Editing a minibinder against a Desulfuromonas thiophila phosphoesterase

The starting design is a 63-residue minibinder that lays a four-stranded sheet against a phosphoesterase from Desulfuromonas thiophila, possibly a single domain of that protein. Every structure and outcome here is a computer prediction, and none has been measured.

Target sequence: MKLAVVSDSHWRTVADGRELVGNLLTGPFATADAVLHAGDLVTPDAALLFAPLPLYAVAGNCDSGSDLPTRRLLRFGRWRIGLVHGWGPPAGLEQRVLQVFADQTIDVLVFGHSHVPLCRRIGSLLLLNPGSLTAGRGAMRRSAALLYLGDQDVRAEVIDIDACQQIV

Starting design: QSPYLDRRAYARARRLARRRFPGARIEKAVQFRYRSYFLIKTPSGNEYVIRVRRDGRMRVKKL

Predicted starting complex, target first:
Amino acid sequence: MKLAVVSDSHWRTVADGRELVGNLLTGPFATADAVLHAGDLVTPDAALLFAPLPLYAVAGNCDSGSDLPTRRLLRFGRWRIGLVHGWGPPAGLEQRVLQVFADQTIDVLVFGHSHVPLCRRIGSLLLLNPGSLTAGRGAMRRSAALLYLGDQDVRAEVIDIDACQQIV
Amino acid sequence: QSPYLDRRAYARARRLARRRFPGARIEKAVQFRYRSYFLIKTPSGNEYVIRVRRDGRMRVKKL
């Protein structure tokens, strides 16, 4: 199973994300079974851009008054995925998001907030931040991730969206 | 796509689209816990988003 993982889109309008999401859906997300969004969607109707893929999203700091939950525990077969946005300064962010699921068994923790991509293991736990779909809000480059749920293991990779656009 | 599109919300969005946007079709849909969003495309190429709340209230916004 392949999951597309995104966060911190911060689009003001649906139009702002249309081209990027179209390119993702025909490229690295082409065979994805679902999309995880770790928050700061800002414009809820922009979720339409990911259709027809199932979307699992949480509220970020800029999603006040939204219909999104603040955290989710997701199951895909045997794999349990914690999904939360995060809060506070970059220092200690990992510890804060880990604490959200401290009383639960999870295999993957997906979070956002920092706009800094991260793929790191803590024992059997995979800790994943896809970075931001928008540059210039603390992120130097746009990024996303792919999460692969195999029979025996899980793995992820970070996608640097702007690596192919380094034309000066 | 969400496997739990609210069928009542879809029916409301479809009725609104037929009434206000002749010939329009629903292109995409997404379901949140208390709201549904529907992308409408008219024959002229105009696009609208219909939001349907769980209580049946609707908002229409042109893209």

The binder's K28, V30, F32, Y37, L39 and V49 cover a mostly nonpolar patch around the target's P44, A47 and L48. The backbone of binder residues 33 to 35 hydrogen-bonds to target D67, while the binder's E47 and K61 form salt bridges with target R18 and D45, respectively. Each step edits the reference, meaning the best design so far.

We begin with K61D, at the strand 4 lysine that pairs with target D45. What happens to binding? It is predicted to decrease, so the reference stays. The aspartate keeps no steady contact with the target, probably because an attraction has given way to two negative charges near each other.

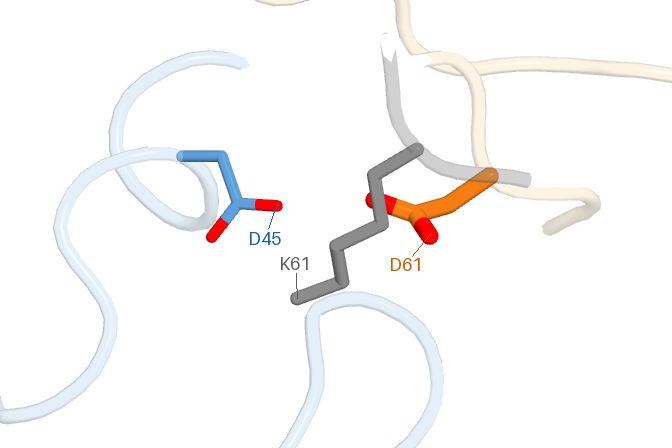
K61D near target D45, with the old side chain in gray, the new one in orange and target residues in blue. Throughout, dashed lines are the polar contacts of just the one model drawn; the text goes by what most predictions agree on, which may be fewer bonds.

The binder's loop residue Y34 rests against target D67 and hydrogen-bonds to it through the backbone. Would Y34H make the binder better? Probably not; predicted binding looks unchanged, and the tyrosine stays. Histidine keeps both contacts, as one might expect when the hydrogen bond does not use the side chain.

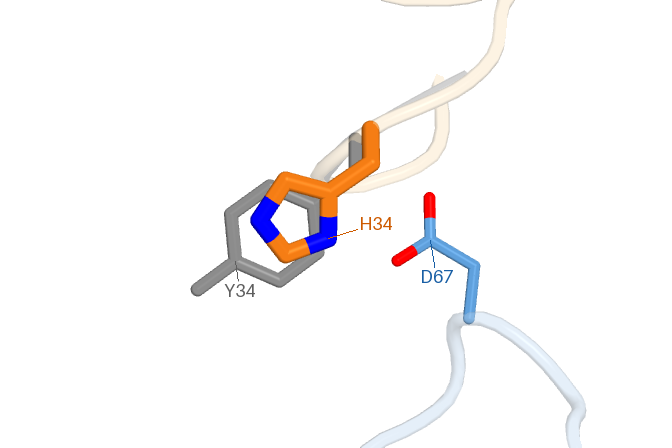
Y34H beside target D67.

Q1V/F32W/R33N changes the binder's first residue, which has no steady contact, a strand 1 phenylalanine lying on target P44, A47, D67 and L68, and a loop arginine whose backbone bonds to target D67. Does this improve or worsen binding? It worsens the prediction greatly and is dropped. No reliable bound arrangement emerges. Tryptophan may be too large for its niche, but the three effects cannot be separated.

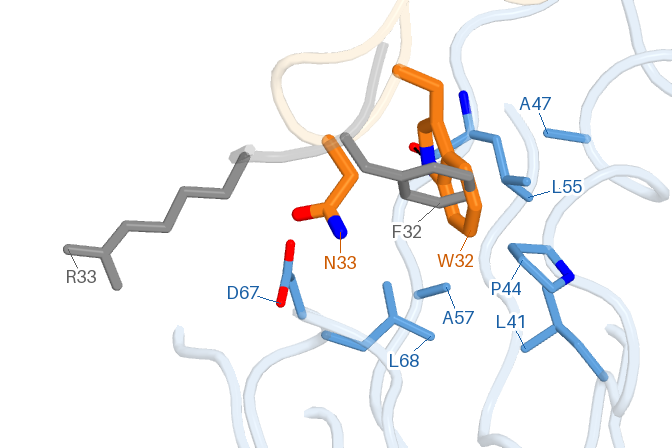
F32W and R33N with target L41, P44, A47, L55, A57, D67 and L68.

On binder strand 1, K28 lies against target L48 and A51. How does K28L look for binding? Very poor: predicted binding deteriorates sharply, and the lysine stays. The model cannot place this variant with confidence. Leucine might seem suited to nonpolar neighbors, but lysine's long, flexible chain and polar tip may fit the edge of the patch better.

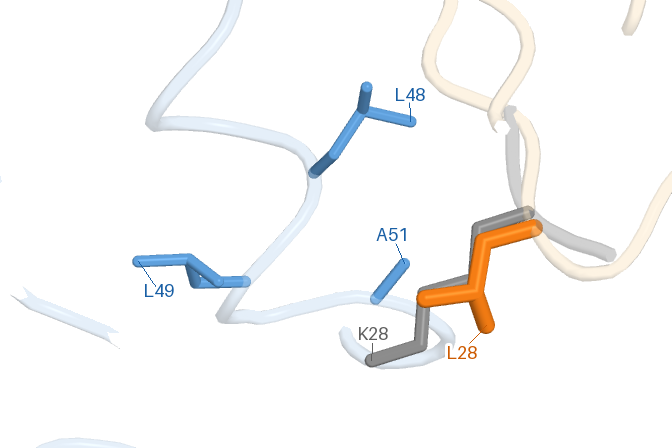
K28L with target L48, L49 and A51.

F32L/Y37H/F38W edits three aromatic residues in the binder's sheet. F32 sits on target P44, A47, D67 and L68, Y37 covers target P44, D45 and L48, and F38 only grazes target L48. Is this variant worth pursuing? Yes, it is predicted to bind better and becomes the reference.

L32 keeps target P44, A47 and L68, H37 retains the tyrosine's contacts and adds a hydrogen bond to target D45, and W38 remains peripheral. The binder's P3 now reaches target P54 and Y56, and its V30 reaches target L55, although R33's backbone bond and Y34's packing with target D67 are lost. Smaller side chains at 32 and 37 may seat the sheet better, but no single edit can take the credit.

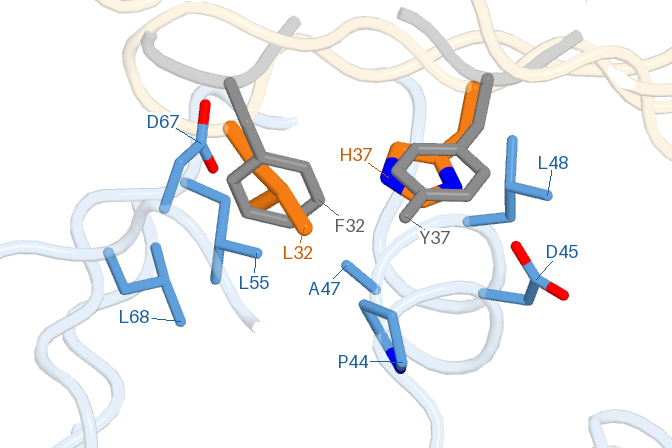
F32L and Y37H with target P44, D45, A47, L48, L55, D67 and L68.

The binder's Y34 now holds target D67 through its backbone alone. Does Y34V leave affinity intact? Yes, predicted affinity is about the same, and the reference stands. Valine keeps that bond, and binder R33 regains its own, while R33 slips off target L68 and binder L32 off target A47. An aromatic ring seems unnecessary at 34.

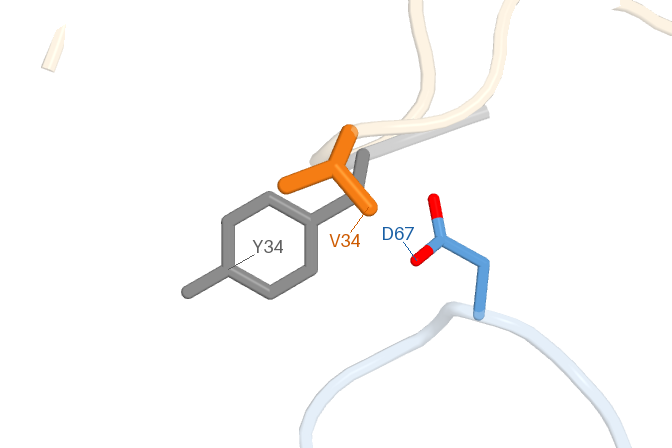
Y34V beside target D67.

Consider P3F/Y34Q/K61R. The binder's P3 lies along target P54, L55 and Y56, Y34 has its backbone bond to target D67, and K61 now only brushes target D45. What happens to binding? The model expects it to decrease, so the edits are discarded. F3 touches only target P54, Q34 rests on target D67 without the bond, and R61 stays marginal. Binder K28 and R33 also lose hydrogen bonds to the target backbone. Proline's compact ring may fit the target strand better, though any of the edits could be responsible.

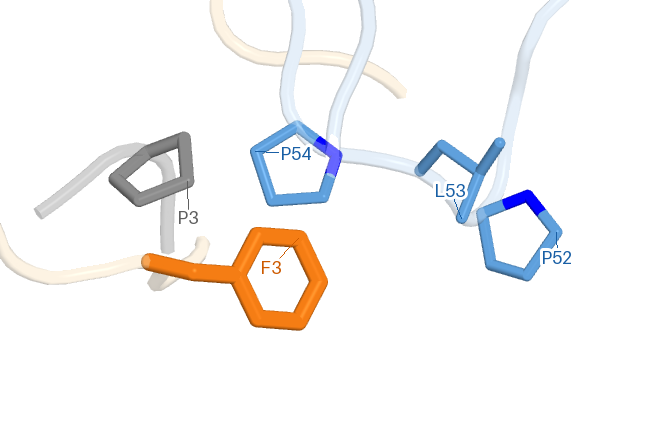
P3F with target P52, L53 and P54, the old binder laid onto the new pose.

K28R/E47K/R51I alters three charged binder residues. K28 touches target L48 and A51 and bonds to the latter's backbone, while on strand 3, E47 pairs with target R18 and R51 with target D45. Would this make the binder better? Probably not; the prediction is far worse, and the reference holds. No dependable complex is found. Removing both salt bridges and putting a positive charge near target R18 is a plausible cause, with each edit's share unknown.

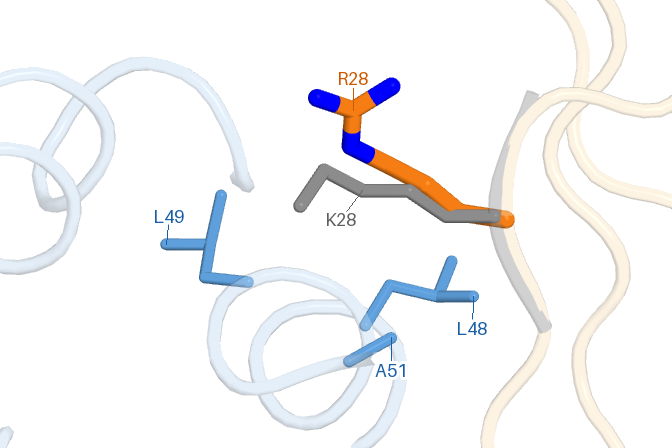
K28R with target L48, L49 and A51, the variant laid onto the earlier design's pose.

The binder's R33 lies across target D67, L68 and P69 and hydrogen-bonds to the backbone of D67. Does R33G improve or worsen binding? It improves the prediction, and this design becomes the reference. Glycine scarcely touches target D67 and L68, but binder L32 now reaches target L41, and binder Q1 meets target P69 and bonds to the backbone of D67. Hydrogen bonds from binder K28 and R35 are lost. Removing the side chain may free the loop and let its neighbors settle closer.

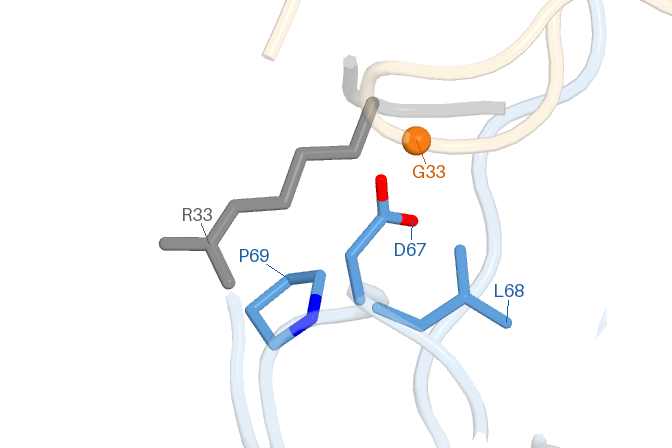
R33G with target D67, L68 and P69.

V30, on binder strand 1, nestles among target A47, L48 and L55. How does V30Y look for binding? Very poor, with a large predicted loss, so valine stays. The variant has no convincing docked position. A space that suits valine probably cannot take a tyrosine ring without pushing the sheet away.

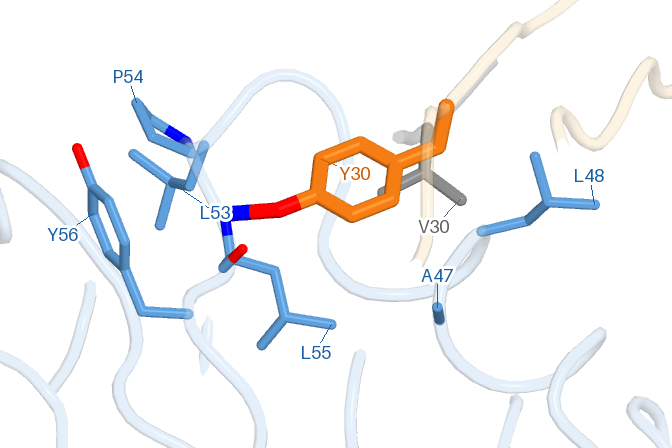
V30Y with target A47, L48, L53, P54, L55 and Y56.

K28R/E47G/K61Y replaces the binder's lysine on target L48 and A51, its glutamate paired with target R18, and its lysine at the fringe of target D45. Is this variant worth pursuing? No, it is predicted to bind worse and is set aside. R28 trades the packing for a hydrogen bond to the backbone of target L49, G47 and Y61 make no lasting contact, and binder L63 leaves target V14. These combined losses may outweigh the new bond.

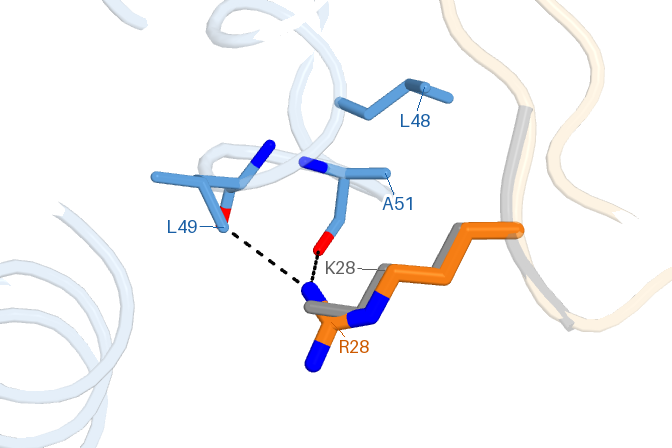
K28R with target L48, L49 and A51.

Q31, on binder strand 1, makes only glancing contact with target L55. Does Q31H leave affinity intact? No, predicted affinity drops steeply, and glutamine stays. Histidine is just as marginal, and binder Q1 loses its bond to the backbone of target D67. The contacts do not explain so large a fall.

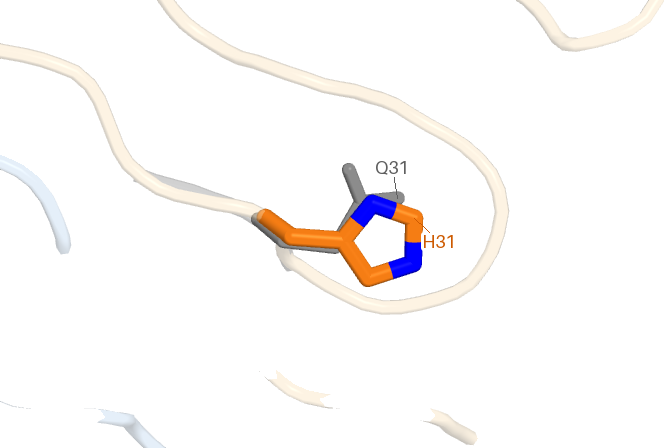
Q31H, with no target residue close enough to be drawn.

Suppose we introduce G33E, where the binder's glycine skims target D67 and L68. What happens to binding? It decreases in the model, so glycine remains. Glutamate touches target P69 and forms a salt bridge with target R72, but binder Q1 leaves target D67, P69 and R72 for Y56, L74 and R75. Like the earlier arginine, a long side chain here may keep the binder's N-terminus from a better position.

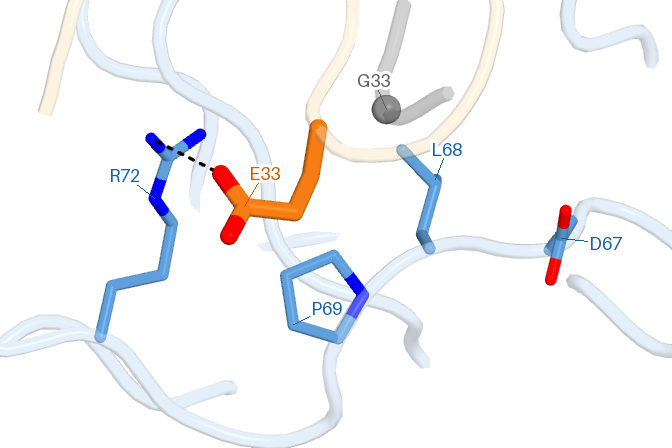
G33E with target D67, L68, P69 and R72.

In this reference, binder Y34 both leans on target D67 and bonds to it through the backbone. Would Y34K make the binder better? Probably not; the prediction looks unchanged, and the reference stays. Lysine keeps both contacts, and its positive charge brings no evident gain beside the aspartate. The backbone again appears to be what counts.

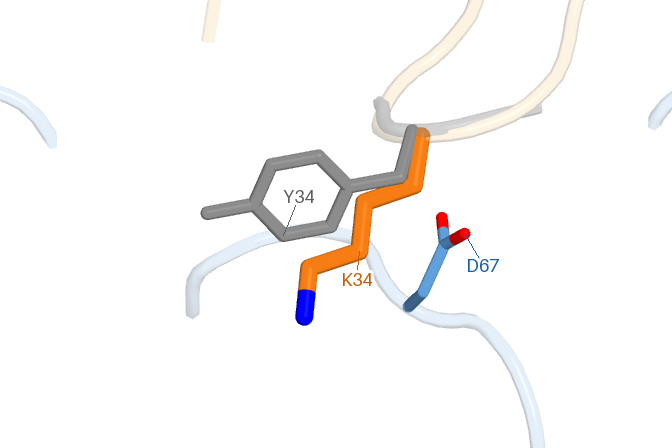
Y34K beside target D67.

E47D shortens the acidic binder side chain that pairs with target R18. Does it improve or worsen binding? Neither; it is predicted to be neutral and is not carried forward. Aspartate makes no steady contact, while binder P3 gains target L55 and binder K28 loses target L48. The salt bridge seems dispensable on its own, perhaps because water competes well for charges at the rim.

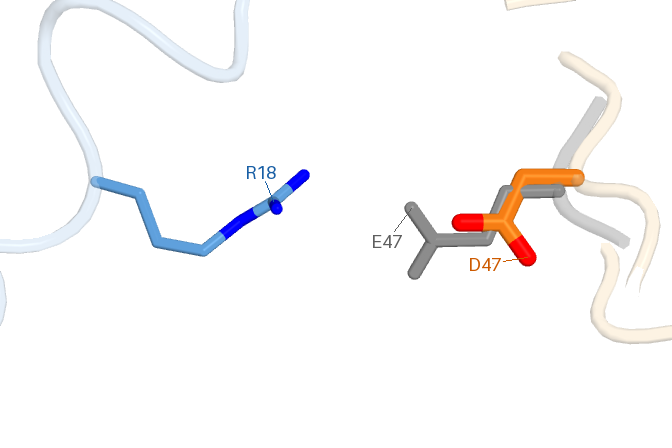
E47D near target R18.

The binder's L32 sits among target L41, P44, A47 and L68. How does L32M look for binding? Poor: predicted binding deteriorates, and leucine stays. Methionine keeps target L41, A47 and L68 but exchanges P44 for L55. Both side chains are nonpolar, so leucine's branched shape is probably the better fit.

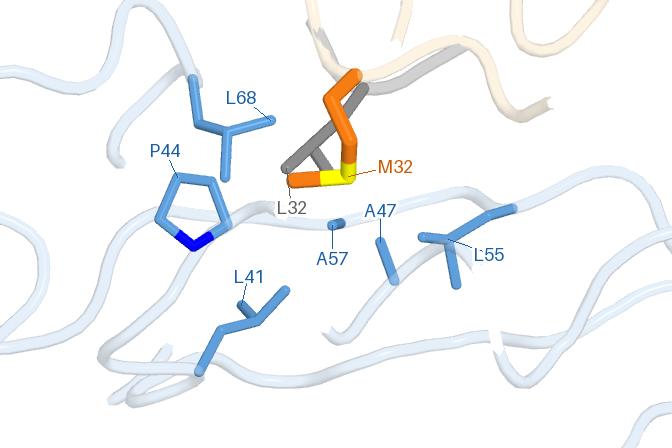
L32M with target L41, P44, A47, L55, A57 and L68.

L32K puts a lysine in place of that same binder leucine, amid target L41, P44, A47 and L68. Is this variant worth pursuing? No, it is predicted to bind far worse and is dropped. No trustworthy binding mode appears, likely because burying a charge among nonpolar residues is costly.

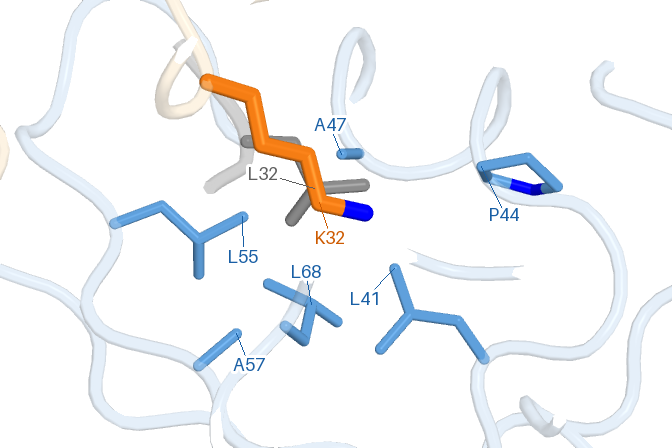
L32K with target L41, P44, A47, L55, A57 and L68, the variant laid onto the earlier design's pose.

W38F restores the original residue on binder strand 2, where tryptophan hardly reaches target L48. Does it leave affinity as it is? No, predicted affinity actually increases, making this the reference. Phenylalanine is equally peripheral and binder Q1 loses its packing on target P69, so the contacts offer no explanation. The result suggests that the earlier gain from F32L/Y37H/F38W owed more to the other two edits.

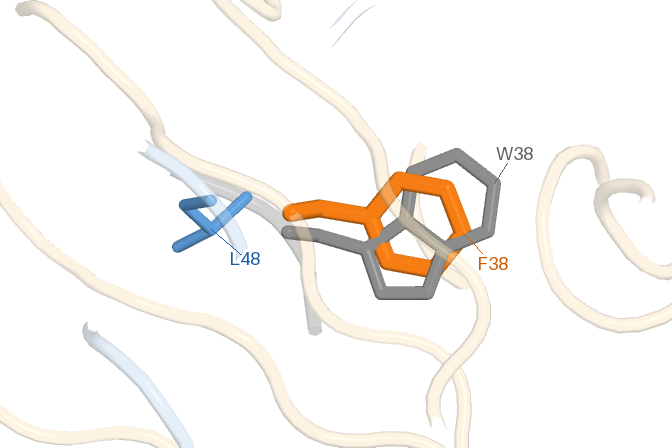
W38F near target L48.

Take L39N, at a binder strand 2 leucine that rests on target L48. What happens to binding? It is predicted to decrease, and leucine is kept. Asparagine still touches target L48, but a polar amide is probably a poorer partner for that greasy side chain.

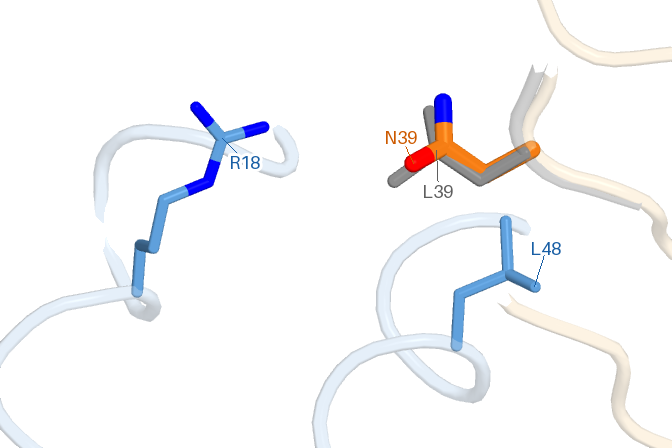
L39N with target R18 and L48.

The best design overall is the one reached with W38F, which differs from the start by F32L/R33G/Y37H. It is predicted to bind far better than the starting design, with a confidently modelled interface.

Final design: QSPYLDRRAYARARRLARRRFPGARIEKAVQLGYRSHFLIKTPSGNEYVIRVRRDGRMRVKKL

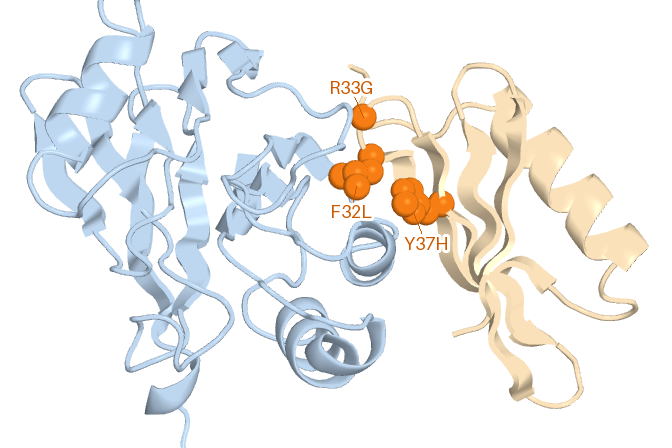
The whole final complex, with the target in pale blue, the binder in pale orange and the side chains that differ from the start as orange spheres.

For this target, the predictions favor compact nonpolar side chains over the patch formed by its L41, P44, A47, L48, L55 and L68. On the binder, that means valine at 30 and leucine at 32 and 39, supported by V49, with lysine at 28 along the edge. Target D45 is met by binder H37 and R51, although neither is tested alone. Near target D67, the predictions favor glycine at binder position 33 and a backbone hydrogen bond from 34, where several side chains serve equally well. The binder's Q1 bonds to target D67 and R72, and its P3 and Y4 extend the interface to target P54.

The predictions disfavor a bulky ring at binder position 30, methionine or especially lysine at 32, long charged side chains at 33, leucine at 28, asparagine at 39 and an acid at 61. They also prefer Q31 to histidine and F38 to tryptophan, though both barely meet the target. Salt bridges at the rim, to target R18 or R72, appear to matter less than a close fit over the nonpolar center.